Substitutions in an antibody Fv against a DUF2267 protein

The binder covered a mostly helical surface of a DUF2267 domain-containing protein from Nostocales, where nonpolar side chains lay among acidic and amide ones.

Target sequence: MEYEQFLDAASQLPFIPDRETADAAVKAVLGILASKLDEEQAHQLTDNLPEPLNYQRLHSHQARKLPISADEYIAVICEQFKLDDIQASELIQETLRVTKEAVKDKIQELTSRLPADWSALIEAA

Starting Fv: VH: EVHLVESGGGLVQPGRSLRLSCAASGFTFSDYAMHWVRQAPGKGLEWVSDITDTGSRTGYADSVKGRFTVSRDNAKNSLYLQMNSLRGEDTAIYYCAKAARIGGYSSYRIMDVWGQGTTVTVSS VL: DIQMTQSPILLSASVGDRVTITCRASQSVLSFLNWYQQRTNGSPRLLIYAASNLASGVPSRFSGSGSGTDFTLTINSLQPDDEADYYCQQILKSRQLTFGAGTRLEIK

Predicted structure:
């Protein structure tokens, strides 16, 4: 799995205007997900992702590690990229679709340890 | 002003094929994703297929995957549904629907304008 | 797969009434739920998108609420033209976009 596949997926969305925005969006989507996870789960996620999507870049010990709901996740993406809820959900789901291809059967373990709203969002992707 | 007109329905025997068309007017067709939704007699709505604004990606309900093919011709403002290996359970009114515009962009999953439908009857 | 259950199946009410129609998802769909109206011999019409947002051109007597698994469509001050079938649709899981079975609203 190459990083270009993540960028290609995001770039196909009509509200992602260029490759630089796609890069920022992929990192934001996965950075928030990784920050929701504990250290073990974040490693399980990132160990199967291509550079630059590594543990050090994506997992943060900042305030963004506080428990947030799936709706708050979507809201952060809305604000950062000037999107509505549906567009933000499409960006998140498209990025997660490619992520699921990269992590394969490990996604089931990650989903089982998340709150129901997060699991629903990831499973829908 | 936005108008979607389906055509190509009719009576057809099981195992045969039929091609539906949807003619669009009153909007920039090439900017919008499109959907097919069907409604069996006396039943509710069932999503069938979608296609992105450029046609680069398509999606299908499990019940039609492998048998139906959605396509579009943006130069002709037209959406198509090729239906192969038809079954009795495919009997329905088929609607085309336009993705909505939210915040100046097409929203893929919101169907704001629907056509009048075309009827497909699959019967021996 | 996500199943959408609507209730009631049939609702009878008078002009001026406040009516509610409910929709329950078999699993959370967050706020990603639409409502449509379909009059007899008519095409579906979008009423509410993403649980609570009123679609363009829809009268303000229509409103939507809910999140997760439980959603409500409310019609305040029922009008004769509101006689129709009403459908919810989950829009969280692409390639399903599952509709409810419908609620028929009859005007006395």

All structures and binding outcomes here were predicted by computer, not measured. HC and LC mark the binder's heavy and light chains, each numbered sequentially rather than by an antibody scheme.

The first design, LC F32->R + LC K93->L, was expected to be a weaker binder than the starting Fv. LC F32 in CDR-L1 had rested against target I74, D85, I86 and S89, and LC K93 in CDR-L3 against target A124. The variant could not be placed reliably. A charge beside isoleucines may have been costly, but either substitution could have been responsible.

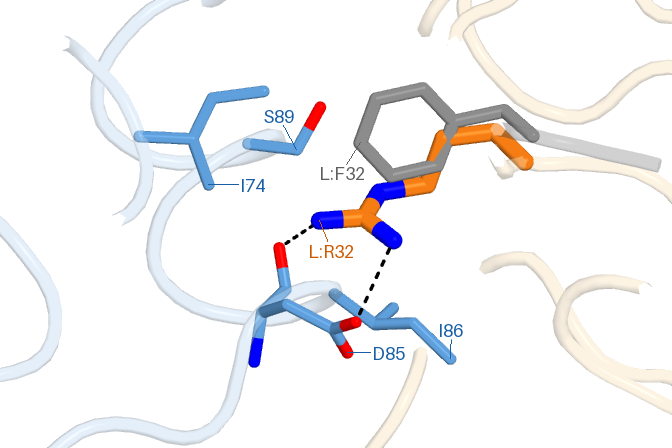
LC F32->R near target I74, D85, I86 and S89, with the old side chain gray, the new one orange and target residues blue. Dashes in these pictures mark polar contacts in a single prediction; a bond that most other predictions lack is treated as absent in the text.

With HC Y105->F, predicted binding was weaker. This CDR-H3 tyrosine had lain against target F15 and Q87. Phenylalanine removed only the hydroxyl, yet the binding mode became uncertain, which the contacts did not explain.

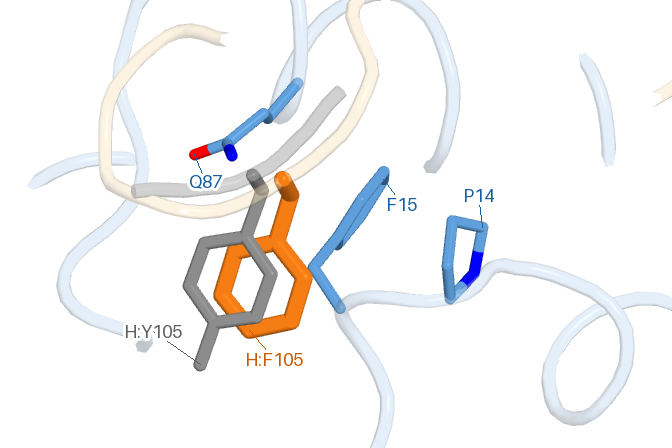
HC Y105->F near target P14, F15 and Q87.

LC L30->Y gave weaker predicted binding. The CDR-L1 leucine had nestled against target A70, D117 and L121. No dependable complex emerged with tyrosine, whose larger, rigid ring may have fitted poorly there.

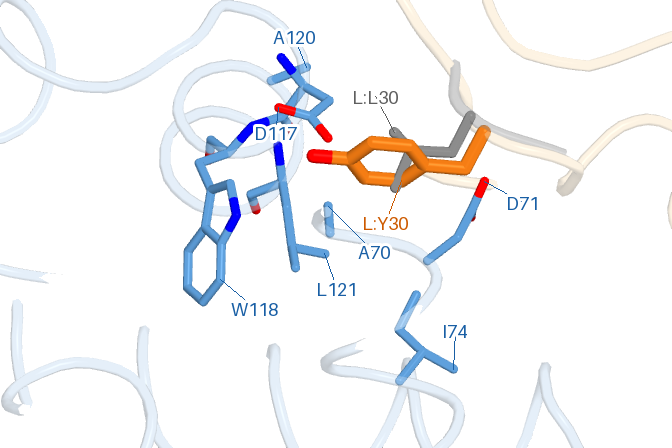
LC L30->Y, overlaid on the earlier pose, near target A70, D117 and L121.

HC R57->K + LC F32->Q was expected to be a weaker binder, and its placement was unclear. HC R57 in CDR-H2 had formed a salt bridge with target E94, close to the like charge of target R97. Lysine kept the charge with different geometry, while glutamine removed an aromatic face. Their effects could not be separated.

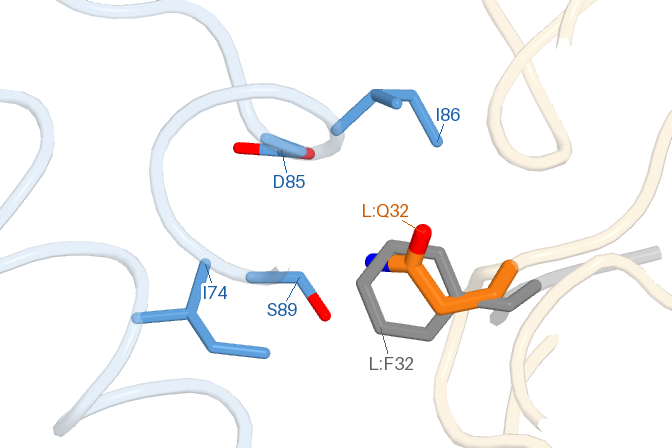
LC F32->Q near target I74, D85, I86 and S89.

Predicted binding was weaker for HC R109->L + LC F32->N, with no trustworthy pose. Leucine could not reproduce the hydrogen bond from HC R109 in CDR-H3 to target Q93, and asparagine offered the target's isoleucines little nonpolar surface. Either might have mattered.

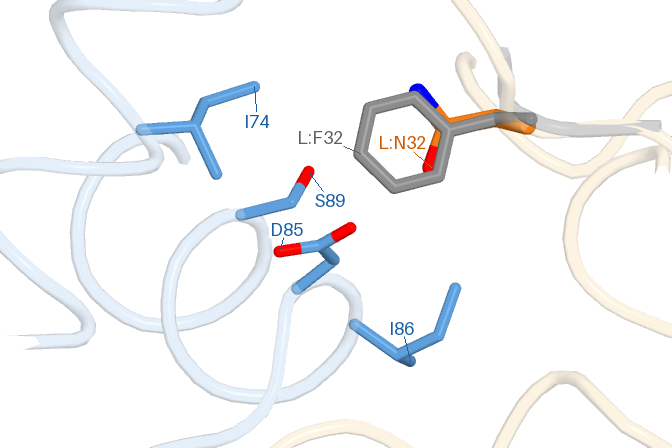
LC F32->N, overlaid on the earlier pose, near target I74, D85, I86 and S89.

LC S94->N was expected to make a weaker binder. The CDR-L3 serine had only grazed target A124, so its contacts did not explain why the model could no longer settle on a complex.

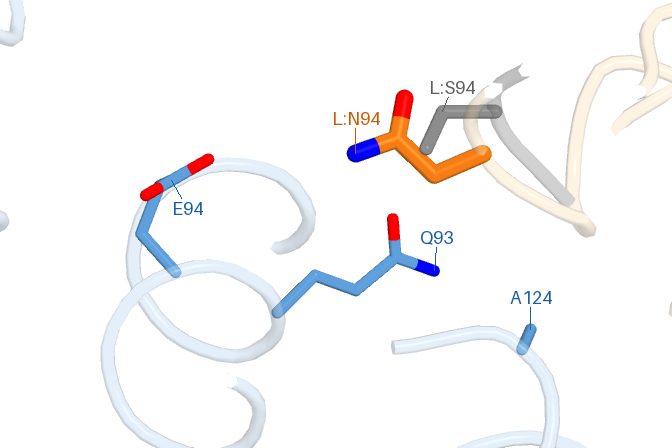
LC S94->N near target Q93, E94 and A124.

For HC R109->Y + LC F32->Y + LC L92->H, predicted binding was weaker and the pose unresolved. LC L92 in CDR-L3 had lain against target A120 and A124, its backbone hydrogen-bonded to target Q93. The design put polar groups at two nonpolar contacts and removed the arginine, so no single cause stood out.

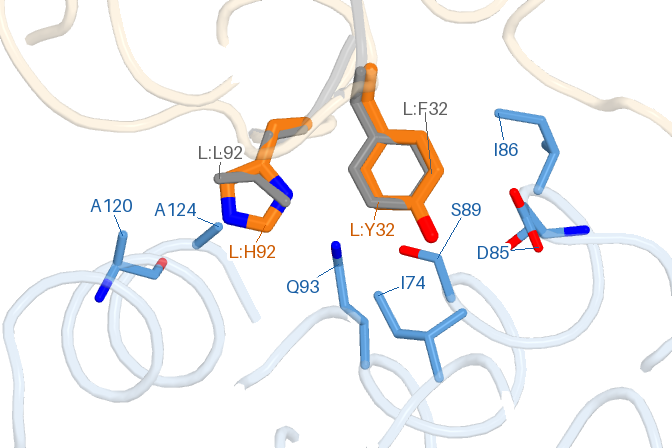
LC F32->Y + LC L92->H, overlaid on the earlier pose, near target I74, I86, Q93, A120 and A124.

HC G103->N + HC Y108->N, both in CDR-H3, was expected to be a stronger binder and replaced the starting Fv as the running best. The glycine had made no consistent contact, whereas HC N103 brushed target D84. HC 108 kept its backbone hydrogen bond to target E90, which evidently needed no ring. These small contact changes did not reveal which substitution helped.

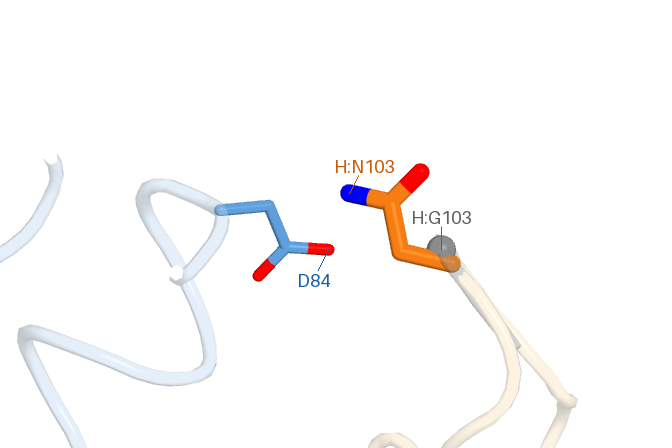
HC G103->N near target D84.

LC L92->V made predicted binding much weaker and left the interface undefined. Valine is nonpolar too, but shorter and branched next to the backbone. It may have fallen short of target A120 and A124, or disturbed the backbone bond to target Q93.

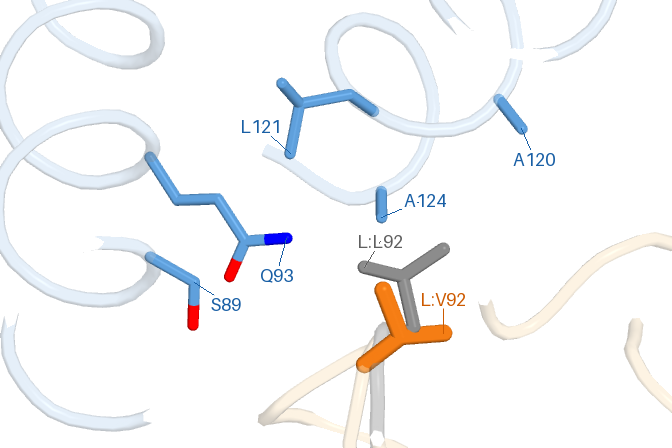
LC L92->V near target Q93, A120 and A124.

With HC N108->S + LC S28->L + LC K93->S, predicted binding was stronger, and this became the running best. HC S108 kept the backbone bond to target E90 and added a further hydrogen bond to it. In CDR-L1, LC S28 had skimmed target A120, whereas the larger leucine lay against target A116 and D117. LC S93 stayed against target A124. Elsewhere, HC S107 gained a hydrogen bond to target E90, and LC R95 gained one to the backbone of target E123, despite nearing positively charged target K100. This design alone could not apportion the credit.

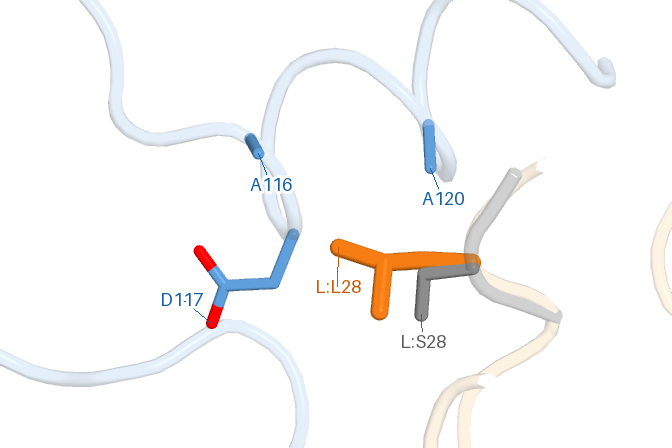
LC S28->L near target A116, D117 and A120.

HC S108->N, restoring the asparagine, was expected to give a much stronger binder and became the running best. Position 108 gave up its hydrogen bonds to target E90, keeping only a glancing contact, and HC R109 lost its bond to target Q93. Meanwhile HC N103 settled against target Q87 and hydrogen-bonded to it, suggesting that the seating of the whole loop mattered more than the lost bonds. The comparison also implied that the earlier gain came from LC S28->L + LC K93->S, singly or together.

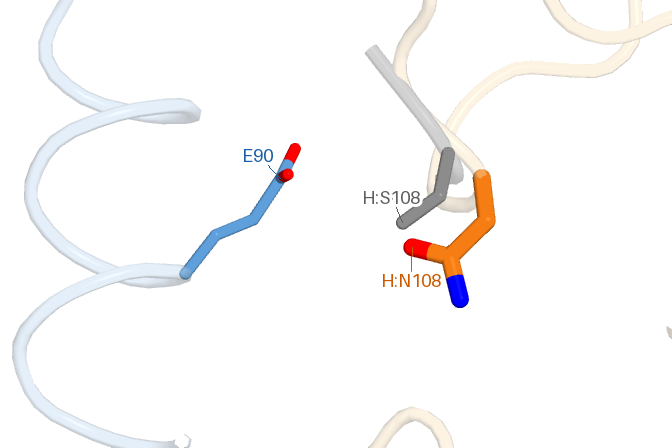
HC S108->N near target E90.

Predicted binding was much weaker with LC L92->D, and no reliable arrangement was found. Aspartate brought a charge to where leucine had met target A120 and A124. Like valine, it was also shorter, so lost nonpolar reach could account for both results.

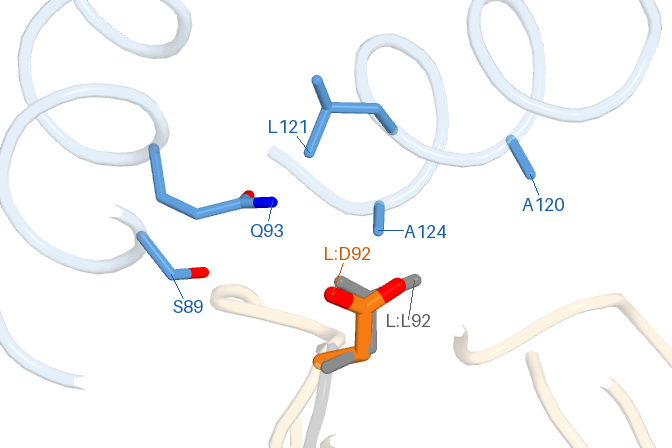
LC L92->D near target Q93, A120 and A124.

HC S107->K in CDR-H3 was expected to be a much weaker binder. The serine's hydrogen bond to target E90 gave way to a salt bridge with target D84 and contact with target I86 and Q87, and HC R109 regained its bond to target Q93. However, HC I102 lost its contact with target D84, and both it and HC N103 lost their hydrogen bonds to target Q87. The long lysine appeared to displace its neighbours, at a cost the salt bridge did not repay.

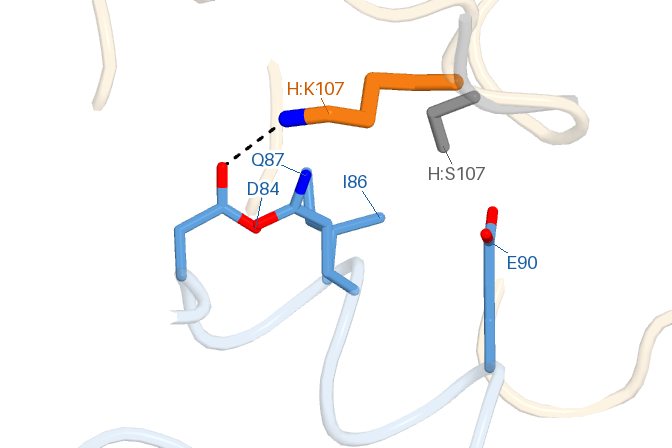
HC S107->K near target D84, I86, Q87 and E90.

HC Y105->M led to much weaker predicted binding. In the running best, tyrosine lay against target P14 and F15, while methionine reached only F15. HC S106 took up P14, and the bonds from HC N108 to target E90 and HC R109 to target Q93 returned. Yet HC N103 let go of target Q87, and HC R109 of target I86. Tyrosine may have positioned the loop, though the earlier phenylalanine result suggested that a ring alone was insufficient.

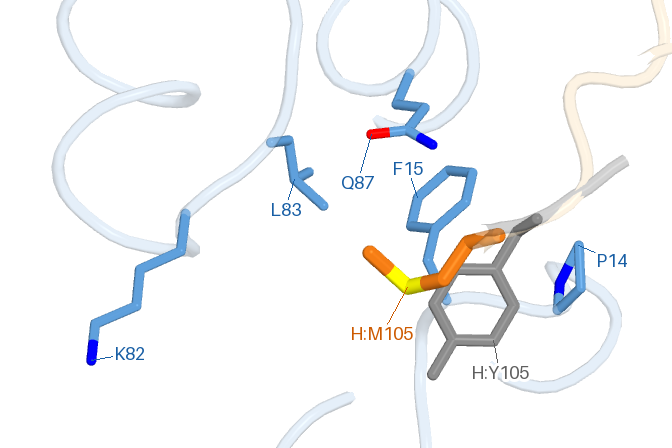
HC Y105->M near target P14, F15 and Q87.

HC Y105->Q + LC F32->M + LC L92->A was expected to be a much weaker binder and could not be positioned with confidence. It removed the ring beside target P14 and F15, the ring beside target I74 and I86, and most of the side chain facing target A120 and A124. Any of these losses could have contributed.

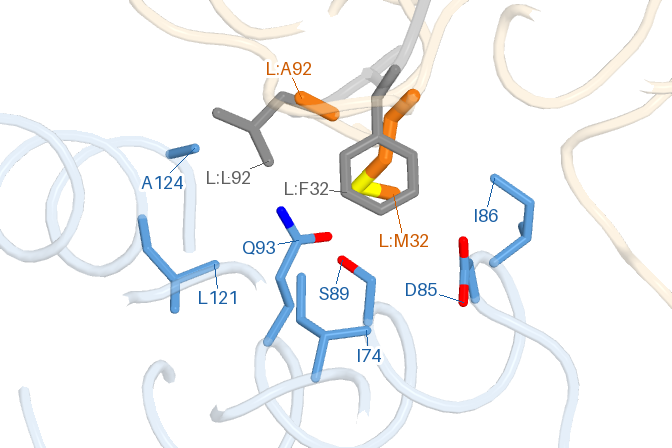
LC F32->M + LC L92->A near target I74, I86, Q93 and A124.

With HC N103->S, predicted binding was much weaker. Asparagine had hydrogen-bonded to target Q87 and the backbone of target K82, whereas serine, probably too short, held no lasting contact. HC I102 also parted from target D84, and HC R109 from target I86, suggesting that the amide helped anchor the loop.

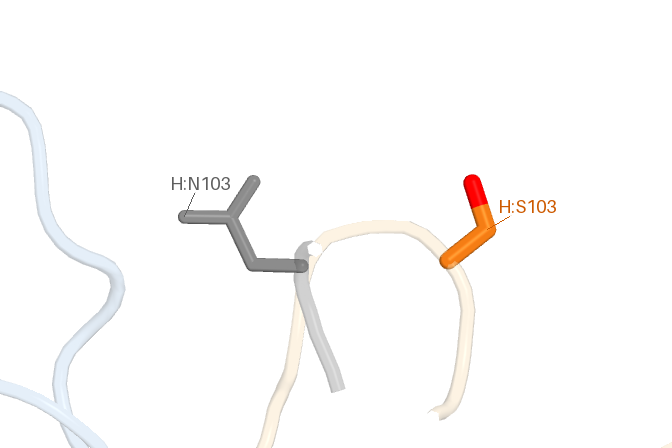
HC N103->S, with the old binder overlaid on the new pose and no target residue close enough to draw.

The best design overall carried HC G103->N + HC Y108->N + LC S28->L + LC K93->S. It was expected to be a much stronger binder than the starting Fv, and its interface was modelled with confidence.

Final Fv: VH: EVHLVESGGGLVQPGRSLRLSCAASGFTFSDYAMHWVRQAPGKGLEWVSDITDTGSRTGYADSVKGRFTVSRDNAKNSLYLQMNSLRGEDTAIYYCAKAARINGYSSNRIMDVWGQGTTVTVSS VL: DIQMTQSPILLSASVGDRVTITCRASQLVLSFLNWYQQRTNGSPRLLIYAASNLASGVPSRFSGSGSGTDFTLTINSLQPDDEADYYCQQILSSRQLTFGAGTRLEIK

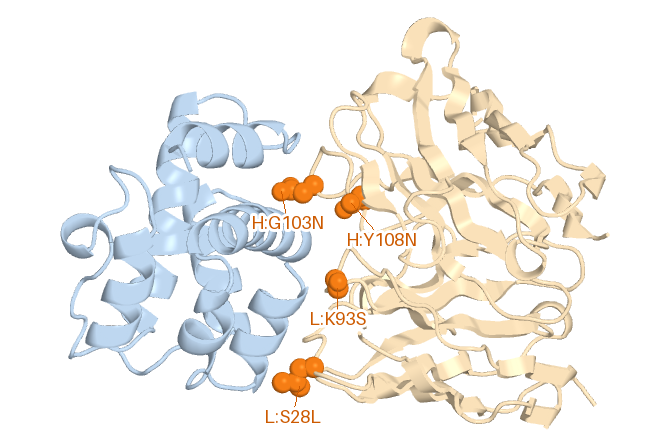
The final complex, with the target pale blue, the binder pale orange and side chains that differ from the start as orange spheres.

On the heavy chain, the predictions favored an amide at HC 103 for target K82 and Q87, tyrosine at HC 105 against target P14 and F15, a small hydroxyl at HC 107 for target E90, and asparagine over serine at HC 108. On the light chain, they favored leucine at LC 92 against target A120 and A124, leucine at LC 30 by target A70, serine at LC 94, and the pairing of LC L28 with LC S93.

The favored design also surrounded target I86 with HC R109, HC I110, LC F32, LC Y49 and LC A50, paired HC R57 with target E94, and bonded LC R95 to the target's C-terminal backbone. None of these was substituted alone, so their requirements remained less certain. The predictions argued against shortening HC 103 or LC 92, enlarging LC 30 to tyrosine, and gaining a salt bridge or hydrogen bond at the expense of CDR-H3's hold on target Q87.